Substitutions in a minibinder against a Chloroflexota cupin

The target was a cupin from a Chloroflexota bacterium, possibly one domain of a larger protein.

Target sequence: MEPATGLEQFFDAAERLVADHGANPATFARIGNLLRIVAADGTLIDESRLDALHQSSAQATILGHGPTGSTLMLGRFSAEAPTPVHNHNSWGVICVVRGRDRHTLWRRQDDGSRVGQAQLQIIETRELAPGDVAWFPDVPADIHSQQGIGEAAWELVYFGRDPNERPRLYFDPDTGRVEERAAVQRPA

Starting 89-residue minibinder: MEEAFERFADELIRIVLNGEFTLEKFKELFDEIGEEDAEERASYFFIFAKLLEKVDDAAEKGKRPSEEELRKLVEEIRKEYEELVKRRR

The site covered the target's N-terminus, the helices bearing Q9, R16, R30 and I37, and the loops around D41 and P130. All structures and effects described here were computational predictions, not measurements. Residues below belong to the binder unless marked as the target's.

1. The first design made L23F+D57N. L23, in helix 2, lay against target A39, A40, P130 and G131; D57, in helix 3, formed a salt bridge with target R30. Predicted affinity fell sharply. F23 kept the same neighbours, but neutral N57 had no steady partner. The lost charge pair may have been responsible, though the bulkier ring could have contributed.

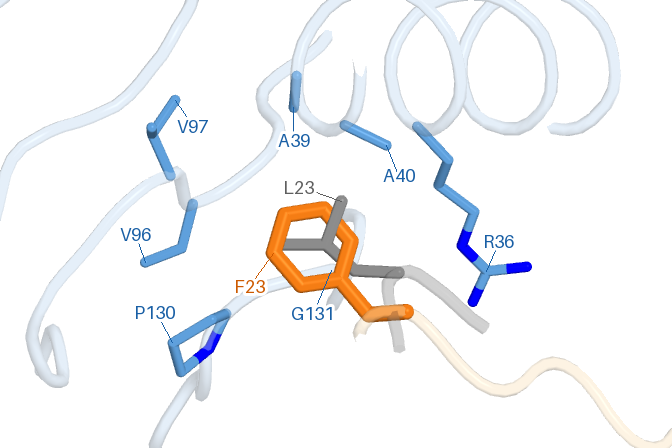
L23F near target A39, A40, P130 and G131, with the old side chain gray, the new one orange and target residues blue. Each close-up shows one of several predicted models, with close polar atoms joined by dashes; the text follows the consensus of the predictions, so the two can differ.

2. In A38Q+Y81F, A38 of helix 3 had no lasting target contact, and Y81 of helix 4 grazed target P3 and Q9. Computed binding went up, making this the running best. Q38 found no partner, while F81 packed against target P3. Removing the hydroxyl perhaps suited that nonpolar proline, but neither substitution was tested alone.

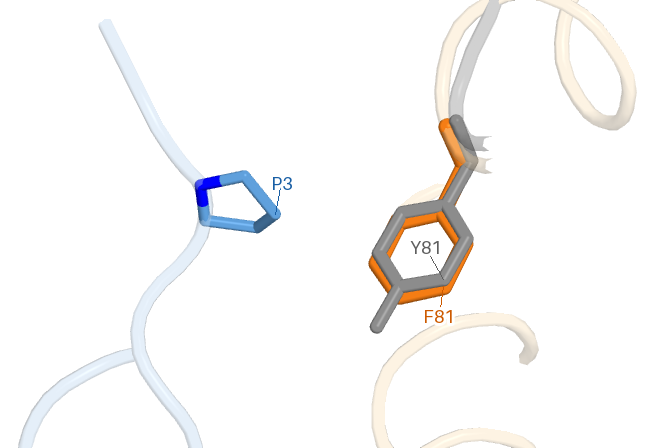
Y81F beside target P3, with the old binder overlaid on the new pose.

3. Next came F21Y+F45V. The loop residue F21 touched target R36 and G131, and F45 in helix 3 contacted target Q9, F10, A13, L34 and I37. This design was expected to be a stronger binder and became the running best. The pose shifted: Y21 met target N33 and hydrogen-bonded through the backbone with target R36, V45 rested on target G6 and Q9, and A42 reached target A4 and T5. The smaller valine may have let the helix settle differently.

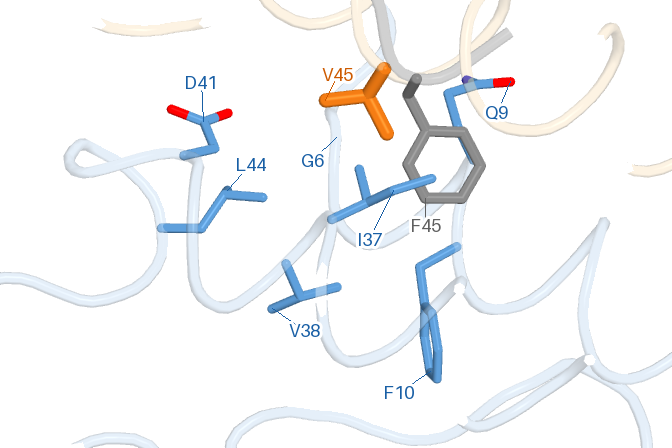
F45V among target G6, Q9, F10 and I37.

4. F30L+K50E altered F30, which in helix 2 covered target I37, A40 and D41, and K50, which in helix 3 lay against the similarly charged target R16. Predicted affinity fell. E50 gained a salt bridge with that arginine, but L30 no longer reached target I37. Lost hydrophobic packing plausibly outweighed the better charge match.

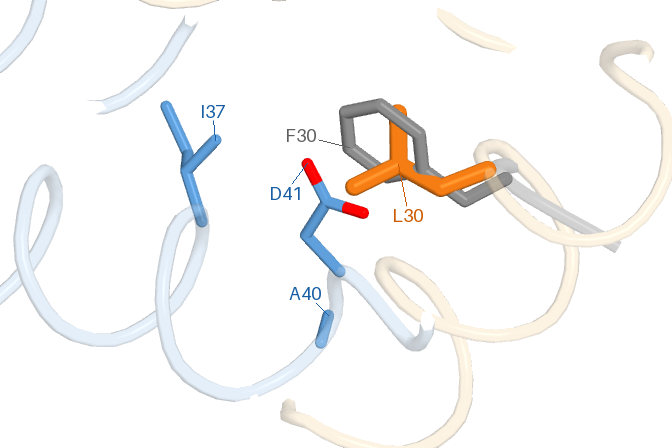
F30L beside target I37, A40 and D41.

5. Q38L+E39F changed two helix 3 residues that only brushed the target, Q38 at its A4 and T5, E39 at its P3 and A4. Computed binding stayed about level. Neither replacement made steady contact, so the added hydrophobic surface apparently went unused.

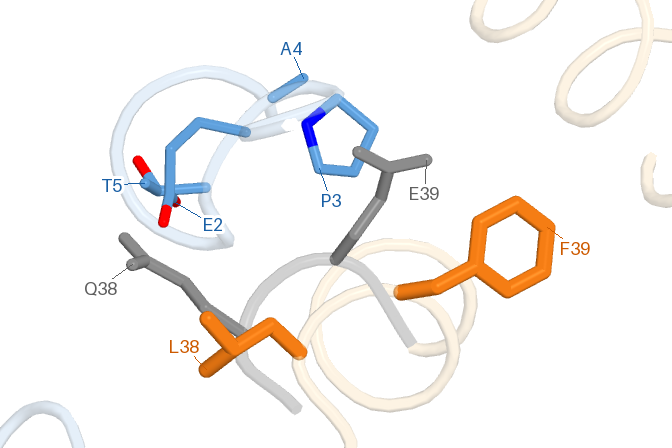
Q38L+E39F near target E2, P3, A4 and T5.

6. R41G+D57F involved two charges on helix 3. R41 paired with target D41 and leaned on target T43, while D57 paired with target R30 and hydrogen-bonded to target H21. The design was expected to be a far weaker binder. Neither new residue held a contact. Losing both salt bridges was the likely cause, and glycine may also have loosened the helix.

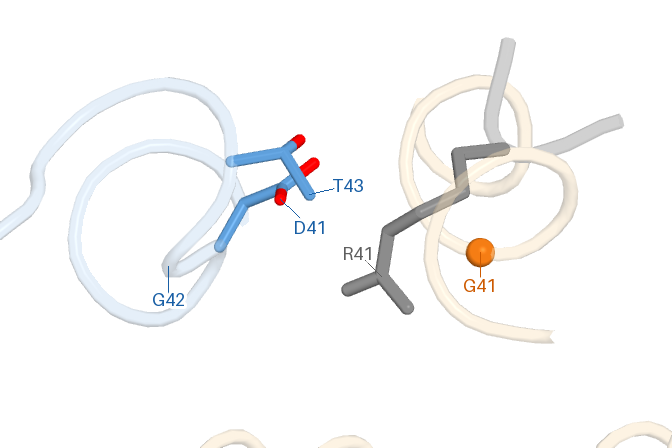
R41G near target D41, G42 and T43.

7. With F30V+D56E, the ring over target I37, A40 and D41 was replaced along with a helix 3 aspartate paired with target R30. Computed binding went down. E56 kept the bridge and added a hydrogen bond to target N33, whereas V30 touched only target D41. Valine was probably too short to cover the nonpolar patch.

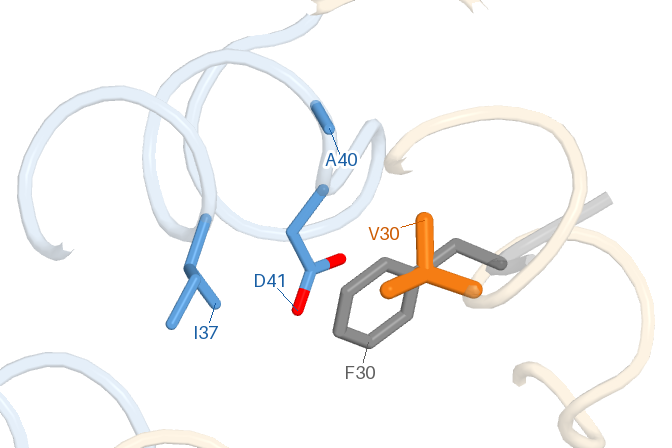
F30V beside target I37, A40 and D41.

8. E60I+R89Y exchanged E60, another helix 3 partner of target R30, and the terminal R89, which skimmed target M1. Predicted affinity dropped. Y89 packed on that methionine, but I60 scarcely met the arginine, and A42 left target A4 and T5 for target P3 and Q9. Either the lost charge or this rearrangement could have mattered.

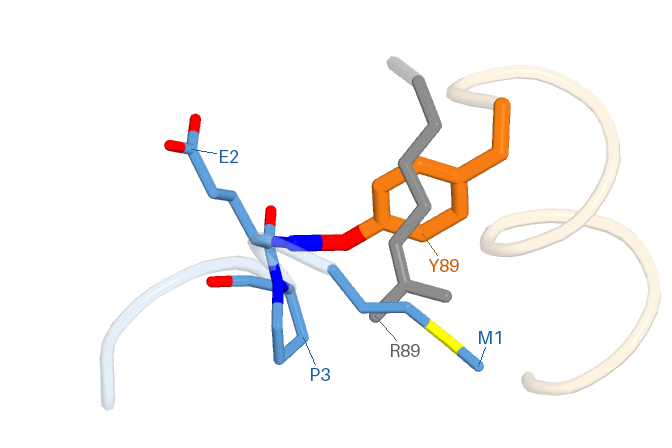
R89Y near target M1, E2 and P3.

9. In F48M+V85M, F48 of helix 3 rested on target I37, and V85 of helix 4 had no steady contact. Predicted affinity rose, and both substitutions entered the running best. M48 stayed on the isoleucine, M85 reached target A4, and Q38 hydrogen-bonded to the backbone of target P3. Methionine's length and flexibility may have improved the fit at either position.

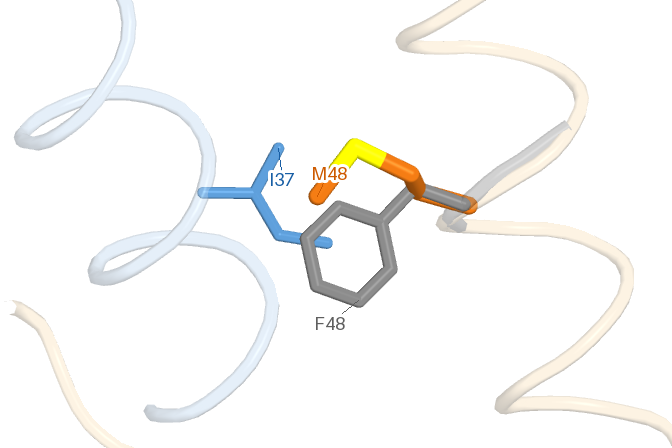
F48M beside target I37.

10. K50R+E60D varied the lysine against target R16 and the glutamate paired with target R30. Computed binding hardly moved. R50 still faced a like charge and D60 retained the bridge, so preserving the charges seemed sufficient.

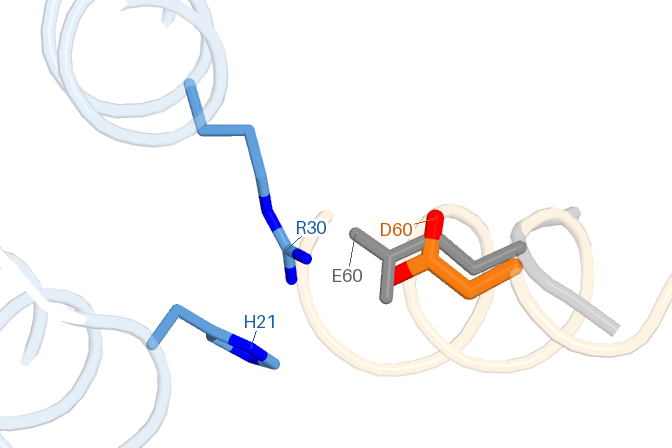
E60D near target H21 and R30.

11. E53D+D56P lay within helix 3. E53 paired with target R16, sat near the like charge of target D20 and made a backbone hydrogen bond with target R30, which was also D56's salt-bridge partner. A weaker binder was predicted. D53 switched to pairing with target R30, P56 barely reached it, and E60 lost its bridge. Giving up target R16 probably hurt, and proline may have distorted the helix.

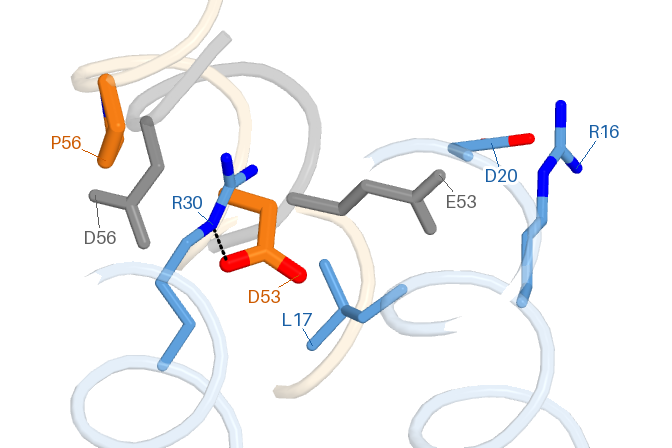
E53D+D56P near target R16, L17, D20 and R30.

12. Q38E+D56Y replaced Q38, which touched target T5 and hydrogen-bonded to target P3, and D56, paired with target R30. Predicted affinity was essentially unchanged. E38 kept only the threonine contact, and Y56 packed on the arginine. Both D56's and E60's bridges were gone, suggesting that neither was indispensable.

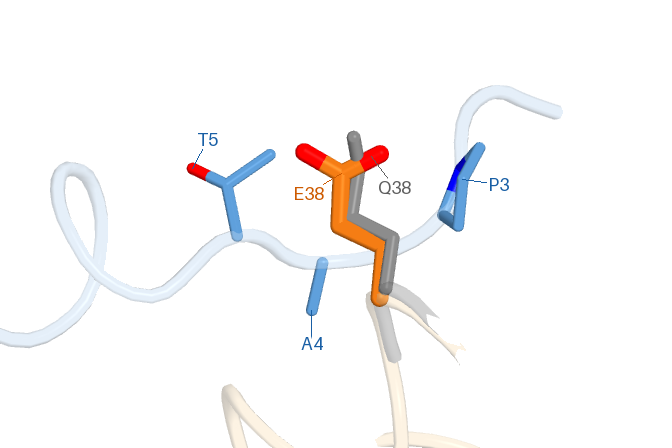
Q38E near target P3, A4 and T5.

13. F30L+K50M revisited the ring on target I37, A40 and D41 and the lysine against target R16. Computed binding went down steeply. L30 again missed target I37, and M50 only grazed the arginine. The fall exceeded that of design 4, perhaps because no new salt bridge offset the lost packing.

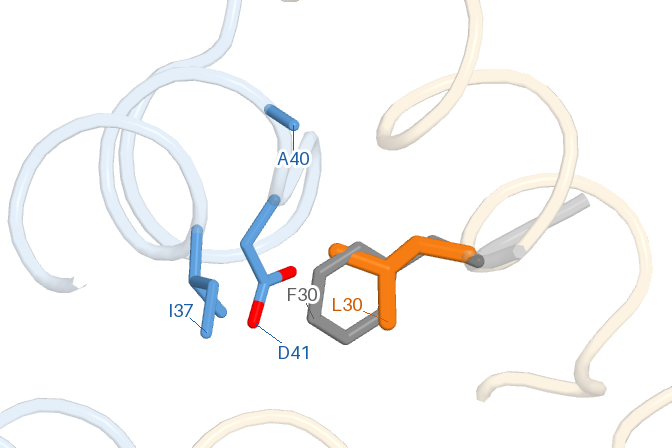
F30L with target I37, A40 and D41.

14. In R41Q+D56V, the old residues bridged to target D41 and R30, respectively. This design was expected to bind much more weakly. Q41 still touched target T43 and V56 still touched target R30, but both charge pairs vanished. Since design 12 tolerated an uncharged position 56, losing R41 was the likelier cause, though valine also suits helices poorly.

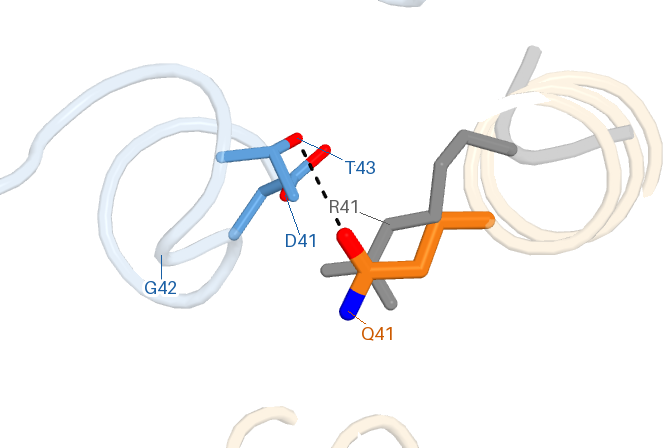
R41Q beside target D41, G42 and T43.

15. F26Y+L52F changed F26, lying in helix 2 against target R36 and I37, and L52, in helix 3 just within reach of target N33 and I37. Predicted affinity held roughly steady. Y26 added a hydrogen bond to target N33 and F52 packed on target I37, while Q38 lost its hydrogen bond. The contacts did not clearly explain the lack of gain.

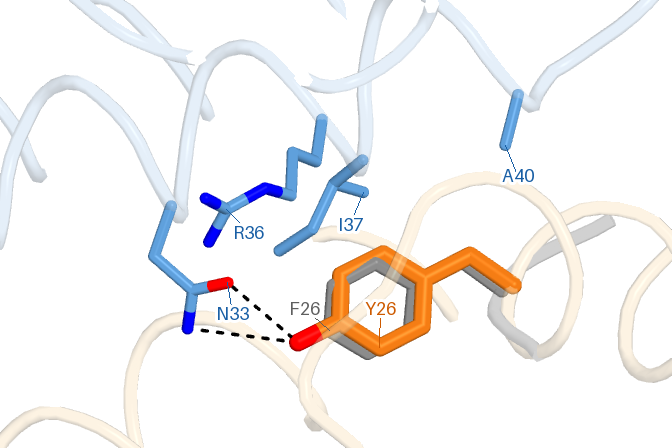
F26Y near target N33, R36, I37 and A40.

Design 9 was the best overall, carrying F21Y+A38Q+F45V+F48M+Y81F+V85M. It had a confidently modelled interface and was expected to be a far stronger binder than the start.

Final sequence: MEEAFERFADELIRIVLNGEYTLEKFKELFDEIGEEDQEERASYVFIMAKLLEKVDDAAEKGKRPSEEELRKLVEEIRKEFEELMKRRR

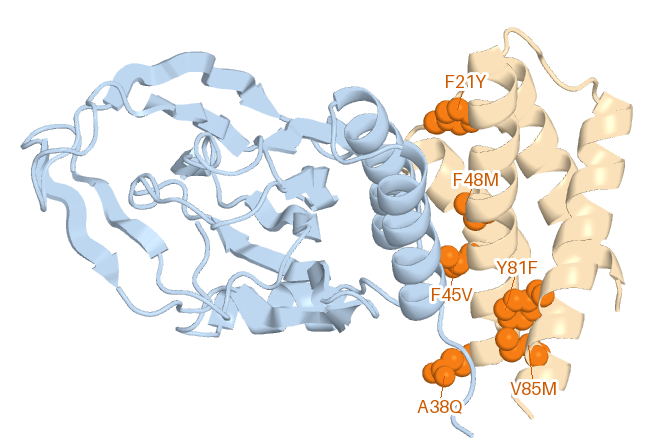
The final complex, with the target pale blue, the binder pale orange and side chains differing from the start as orange spheres.

Because substitutions came in pairs, individual roles remained inferences. The predictions favored a nonpolar core of L23, F26, F30 and M48 over target I37, A39 and A40, with position 30 large enough to reach the isoleucine. Around it they favored complementary charges: R41 for target D41, a long acidic E53 for target R16, and D57 for target R30, with more latitude at positions 56 and 60. Y21 by target N33 and R36, a small V45 by target G6 and Q9, and a long M85 on target A4 accompanied gains in predicted affinity. The changes to avoid, by these predictions, were shrinking F30, neutralizing R41 or D57, and shortening E53 while putting proline into helix 3.